Engineer: The target is an Fe-S metabolism associated domain protein from Microbacteriaceae.

Target sequence: MEECQSPVFMFVEVVDGDVHVHAQAPAEAPTSRGFASILAQGLEGLPAEEVLAVPDDYPSTIGLDAAVSPLRMRGMTAMLGRVKRQVRERLAG

Starting minibinder: MDEEIEKFVEEIFGKDKDVDKSKAILTFRFKLNFLRFNASSEEEAKKTAEKIMEAFIKNNLIINKKSFKSEEDIKEFAKEVSKKLVKLWKEENQ

Modelled complex:
Amino acid sequence: MEECQSPVFMFVEVVDGDVHVHAQAPAEAPTSRGFASILAQGLEGLPAEEVLAVPDDYPSTIGLDAAVSPLRMRGMTAMLGRVKRQVRERLAG
Amino acid sequence: MDEEIEKFVEEIFGKDKDVDKSKAILTFRFKLNFLRFNASSEEEAKKTAEKIMEAFIKNNLIINKKSFKSEEDIKEFAKEVSKKLVKLWKEENQ
Repeated sequence: MEECQSPVFMFVEVVDGDVHVHAQAPAEAPTSRGFASILAQGLEGLPAEEVLAVPDDYPSTIGLDAAVSPLRMRGMTAMLGRVKRQVRERLAG
Repeated sequence: MDEEIEKFVEEIFGKDKDVDKSKAILTFRFKLNFLRFNASSEEEAKKTAEKIMEAFIKNNLIINKKSFKSEEDIKEFAKEVSKKLVKLWKEENQ
């Protein structure tokens, strides 16, 4: 597992216009797993349009930056961007 | 969980026409999830909730629609919301 330096696998589905987020991270990466879970559970079941309307820097704007390092905050923000990109791809497909 | 967050938001913002309730619900879904994965004790949850709420008020995301009349009202809101958020967190960990 150390060879997988905490990669987070995120897979997004859009079903009947609603977003479903699946995230997996290795057990050796509890911080990345926690952030992926926060994001996946926070967005789960929302209409795709509402997910796309979430600002790209949403974790910071709602105050989470007070509780995590800037590096970790950028990671969570990047995960959100990846979810939004996948939502757009599913809607275009 | 979403029903509890919806009741929580309605209790706090139910009479405030200037607050977007959908944004408030989403914001508190994320904050509650954050406590769930980052706090292992009530003391830690209280400290984390207070930090998050202080930063949240600075960013003014929810109150872009003018929900508060003074800085004192904002501070009182932050204290009240932090207490209620920790209560929800405790109920889920029971």

Analyst: All structures and binding effects here are computed predictions, not measurements.

Engineer: The first trial is F30E with N59D. Binder F30 packs against target I38, L39, G42, L43, Y58 and I62, while N59 hydrogen-bonds to the S60 and T61 backbone. Does the binder attach better than before?

Analyst: No, it is predicted to attach far less well, with no reliable pose. Burying a charge in that hydrophobic patch is probably costly, though N59D may contribute.

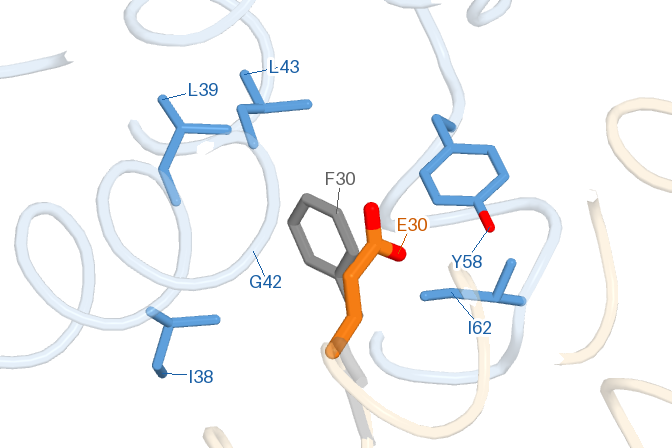
F30E overlaid on the earlier pose near target I38, Y58 and I62, with old side chains gray, new ones orange and target residues blue. Throughout, dashed lines are the polar contacts of just the one model drawn; the text follows the consensus of the predictions, so the two can differ.

Engineer: Suppose R29K and F34Q are present. Binder R29 hydrogen-bonds to the backbone of target Q41, G42 and E44; F34 packs against I38, L64, A67 and V68. Is this a poorer binder?

Analyst: Yes, a much poorer one in the model, without a convincing placement. Polar glutamine likely suits those nonpolar neighbours badly, but the substitutions aren't separated.

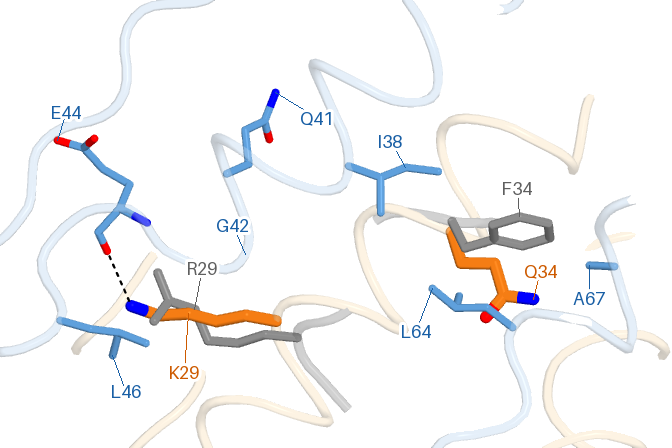
F34Q and R29K near target I38, Q41, E44 and L64.

Engineer: Next, R29N shortens that backbone-binding arginine, and K51L replaces a binder lysine that grazes target A66. Does this variant retain less affinity than the running best?

Analyst: Yes, less is predicted, and its position is uncertain. Asparagine may be too short to reach the backbone, though K51L could also matter.

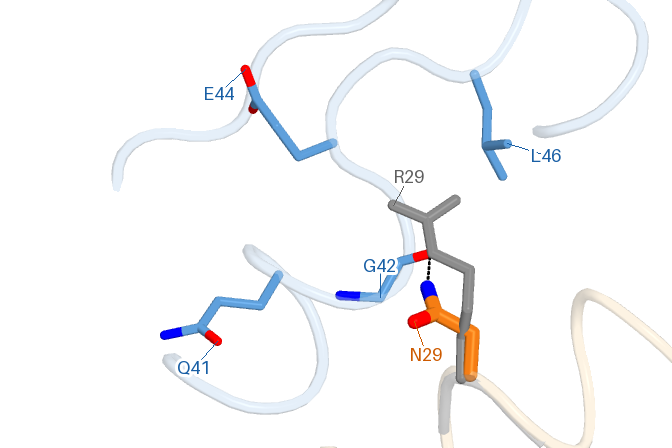
R29N near target Q41, G42 and E44.

Engineer: Is binding worse or better with F34R and F56Y? Binder F34 sits against target I38 and L64, and F56 against I62.

Analyst: Far worse, as computed, with no trustworthy complex. Both put polar groups on hydrophobic contacts, and I suspect the charge at 34 most.

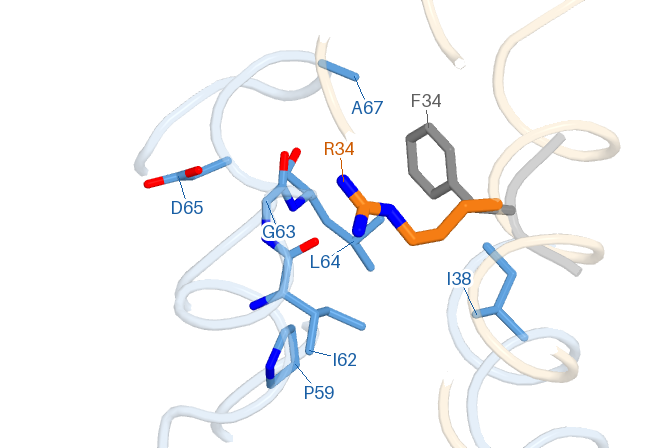
F34R overlaid on the earlier pose near target I38, L64 and A67.

Engineer: Does R29N with F30Y gain or lose affinity? These replace the binder's arginine on the target's Q41 backbone and its phenylalanine between I38 and I62.

Analyst: It loses a great deal of predicted affinity and has no dependable pose. Tyrosine's hydroxyl may lack room or a partner, but R29N clouds the attribution.

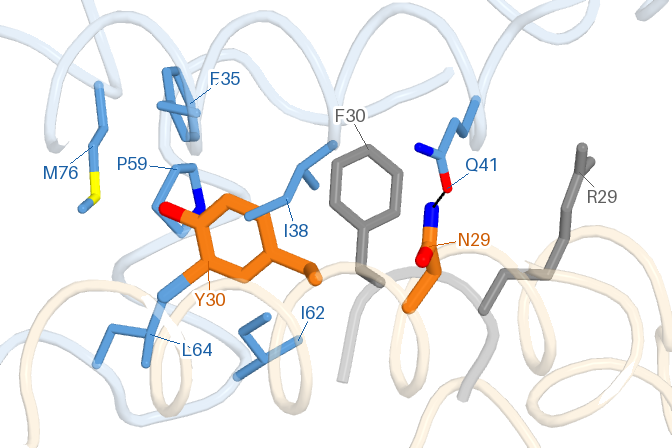
F30Y and R29N near target I38, Q41 and I62.

Engineer: Binder A55, in the third helix, rests on target G63. Does A55V improve complementarity?

Analyst: No, modelled binding worsens. Valine still meets G63 and binder L61 gains contact with target I62, but binder N59 loses its hydrogen bond to S60. The branched side chain may nudge the helix aside.

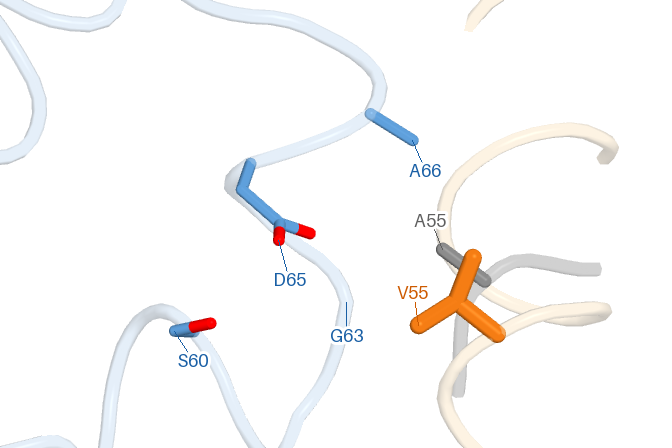
A55V near target S60, G63 and A66.

Engineer: Binder L26 packs against target Y58, and R29 bonds to the backbone around G42. After L26M and R29K, does the binder attach better?

Analyst: No, predicted attachment is far weaker, with no settled pose. Both substitutions are conservative, and the contacts don't explain so large a loss.

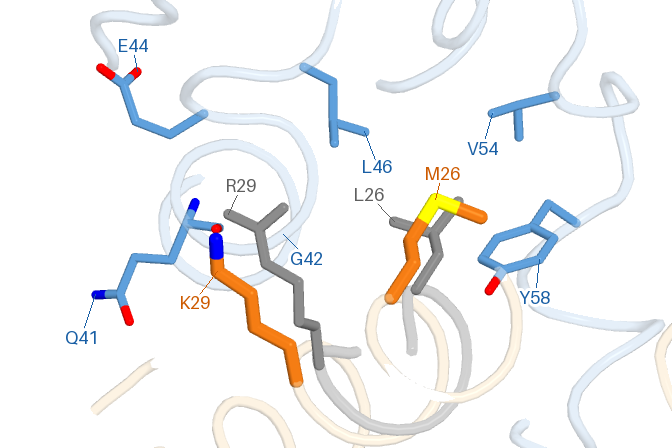
L26M and R29K near target G42, L46 and Y58.

Engineer: Suppose N38F is present. Binder N38, in the second helix, only brushes target F35 and I38. Is this a poorer binder?

Analyst: No, a better one by prediction, and it becomes the running best. The ring packs against target T31, G34, F35 and I38, probably covering helix surface that asparagine leaves unused. Binder T27 also gains packing with target Y58, and binder I52 with A67.

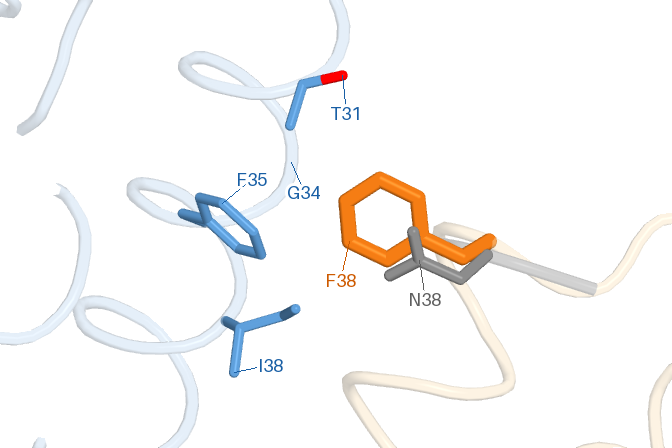
N38F near target T31, G34, F35 and I38.

Engineer: Binder L26 now touches target L46 and Y58, while R36 hydrogen-bonds to Q41. Does L26Q with R36Y retain less affinity?

Analyst: Yes, much less is expected, and no credible pose emerges. Losing leucine's hydrophobic fit or arginine's hydrogen bond could each be responsible.

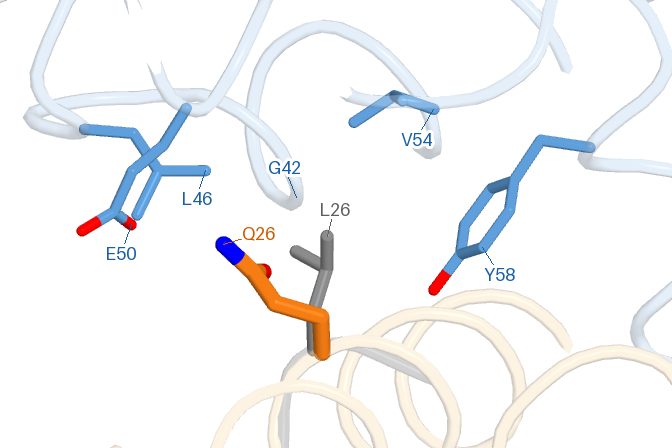
L26Q overlaid on the earlier pose near target L46, V54 and Y58.

Engineer: Is binding worse or better with L26E and F30Y? Both original binder residues touch target Y58, and F30's patch now includes M76.

Analyst: Far worse in the prediction, with no reliable placement. Adding a charge and a hydroxyl to adjoining nonpolar sites probably makes burial costly; their shares are unknown.

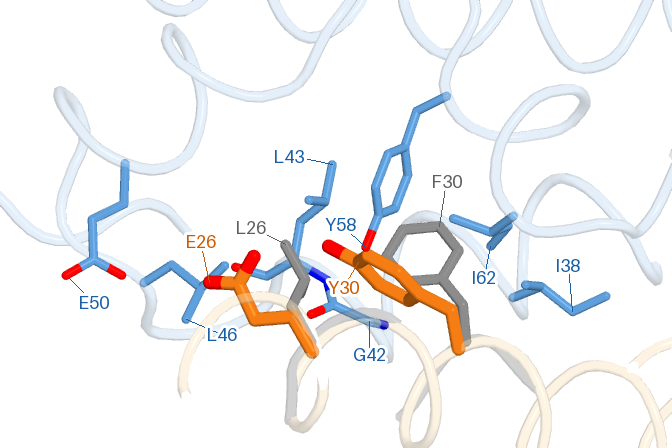
F30Y and L26E overlaid on the earlier pose near target L43, L46 and Y58.

Engineer: Does R29K with N59R gain or lose affinity? Binder R29 bonds to the backbone of target G42 and E44, and N59 to that of S60 and T61.

Analyst: It gains predicted affinity, and both substitutions are carried forward. R59 keeps the S60 bond, packs against T61 and forms a salt bridge with target D65. K29 merely packs against G42. Binder F37 trades target Q41 for R33, and binder T27 stops packing against Y58. The salt bridge is a plausible, unisolated cause. Since lysine is tolerated here, the earlier R29K losses may stem from its partners.

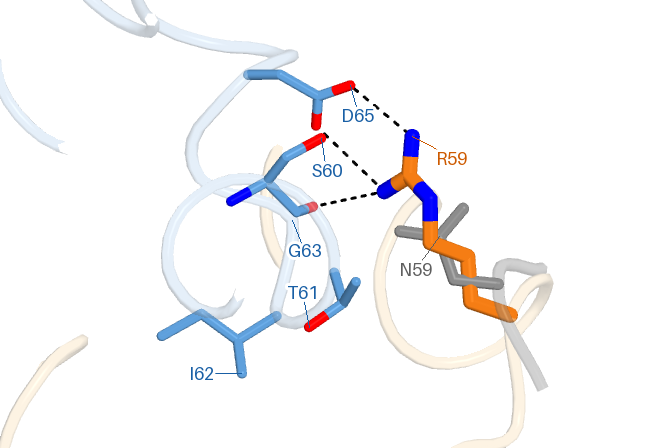
N59R near target S60, T61 and D65.

Engineer: Does A55Q with R59Y improve complementarity? Binder A55 now just skims target G63 and A66, while R59 pairs with D65.

Analyst: No, computed binding worsens. Q55 packs against G63, D65 and A66, and Y59 against S60 and T61, while binder F37 loses target R33. Tyrosine hydrogen-bonds to D65, which may poorly replace a salt bridge. Extra bulk at 55 could also hurt.

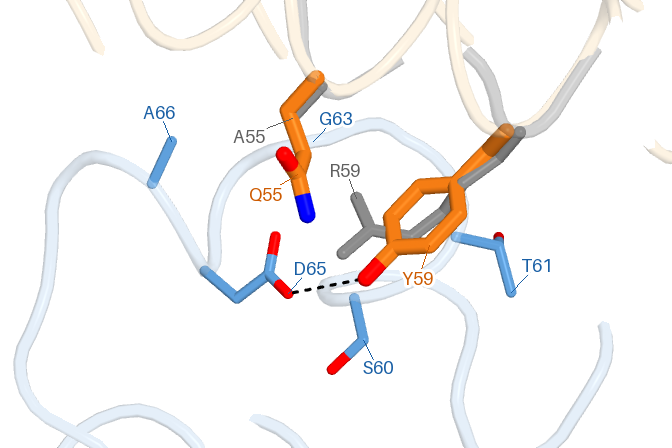
R59Y and A55Q near target T61, G63 and D65.

Engineer: Binder N33 lies against target I38, and loop residue N64 makes no lasting target contact. After N33L and N64R, does the binder attach better?

Analyst: Yes, it is predicted to, making this the running best. L33 packs against target I38 and Q41, while R64 stays clear. Binder K29 and R36 gain hydrogen bonds to Q41, and L26 regains L46, though binder F37 loses target R33 and G34. Leucine plausibly suits I38 better, but neither substitution is tested alone.

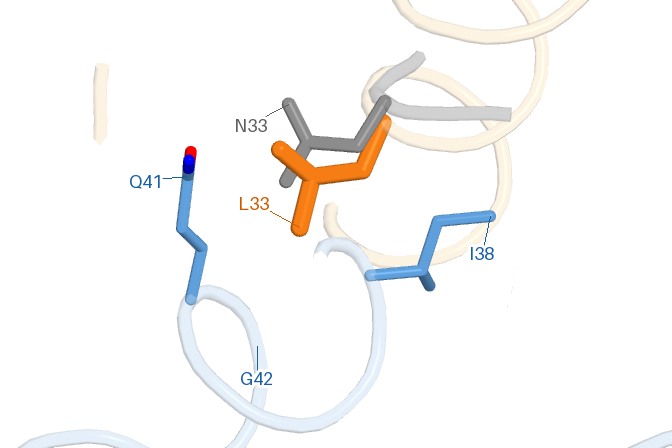
N33L near target I38, Q41 and G42.

Engineer: Suppose F37Y is present. Binder F37 packs against target S37, I38 and Q41. Is this a poorer binder?

Analyst: No, about as good in the model, so F37 stays. Tyrosine gains G34 and a hydrogen bond to Q41 but loses I38, changes that may cancel.

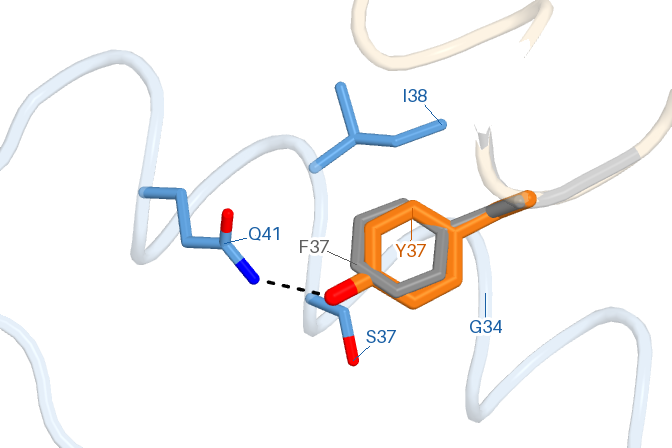
F37Y near target G34, S37, I38 and Q41.

Engineer: Binder S70 sits in a loop without persistent target contact. Does S70T retain less affinity?

Analyst: No, predicted affinity is about the same, and serine stays. Threonine makes no stable contact either, so little change is unsurprising.

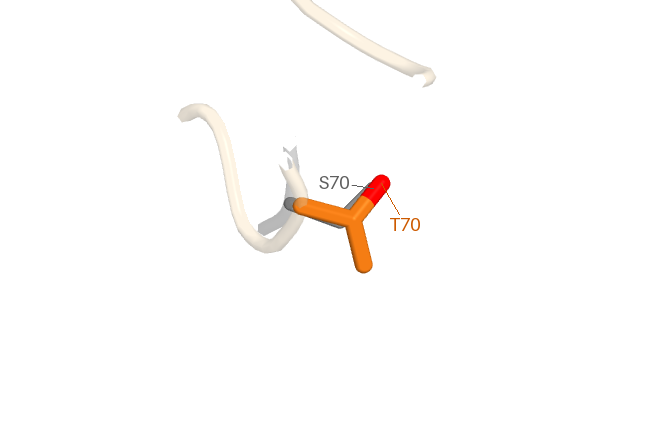
S70T, with no target residue close enough to draw.

Engineer: Binder K29 bonds to the backbone of target Q41 and packs against G42. Is binding worse or better with K29S?

Analyst: Worse, by prediction. Serine holds neither contact, suggesting that this position needs a long side chain to reach the target.

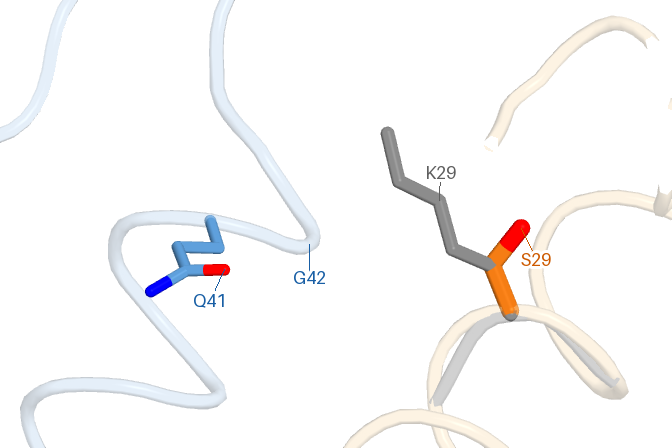
K29S near target Q41 and G42.

Engineer: Binder K31 and F56 both pack against target I62, and K31 also bonds to its backbone. Does K31I with F56A gain or lose affinity?

Analyst: It loses heavily in the prediction. I31 has no lasting contact, and A56 hardly reaches I62. Binder L61 picks up I62, but L26 loses target L46 and R36 its bond to Q41. Loosening the hold on I62 probably unsettles the wider interface, though the substitutions aren't separated.

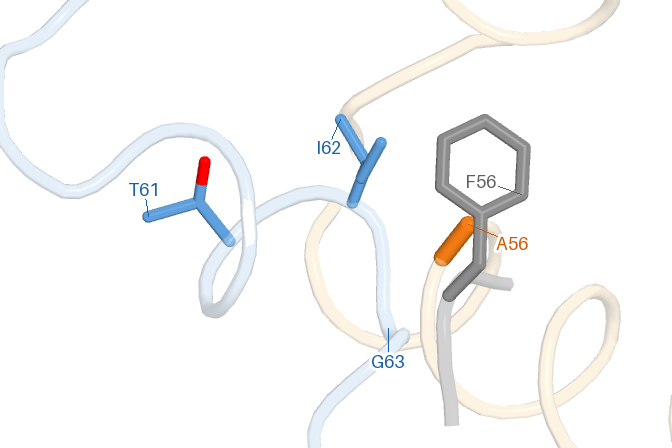
F56A near target T61, I62 and G63.

Engineer: Which design is best overall?

Analyst: The one carrying R29K, N33L, N38F, N59R and N64R. It is predicted to bind far better than the start, with a confidently modelled interface.

Its sequence: MDEEIEKFVEEIFGKDKDVDKSKAILTFKFKLLFLRFFASSEEEAKKTAEKIMEAFIKRNLIIRKKSFKSEEDIKEFAKEVSKKLVKLWKEENQ

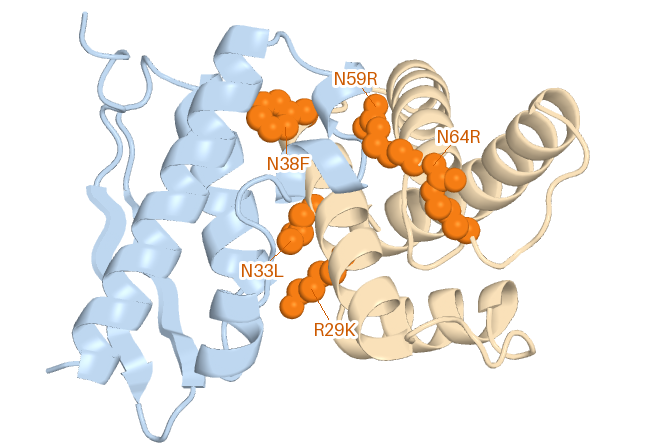
The final complex, with the target pale blue, the binder pale orange and side chains that differ from the start as orange spheres.

Engineer: What does this target want from a binder?

Analyst: The predictions favor a hydrophobic face on the binder's second helix. L26 covers target L46 and Y58, F30 sits between I38 and I62, and F34 meets I38 and L64. L33 and F38 extend that face along the target's I38 helix, F38 having the clearest individual support. Position 37 accepts phenylalanine or tyrosine. From the third helix, I52 packs against target L64 and F56 against I62.

Around that core, they favor long, positively charged binder side chains: K29 and R36 reaching target Q41, K31 reaching the I62 backbone, and R59 pairing with D65.

They disfavor shortening binder position 29, enlarging A55, and stripping the contacts around target I62. Added polarity or charge at binder positions 26, 30 and 34 also looks best avoided, although that evidence comes entirely from paired substitutions.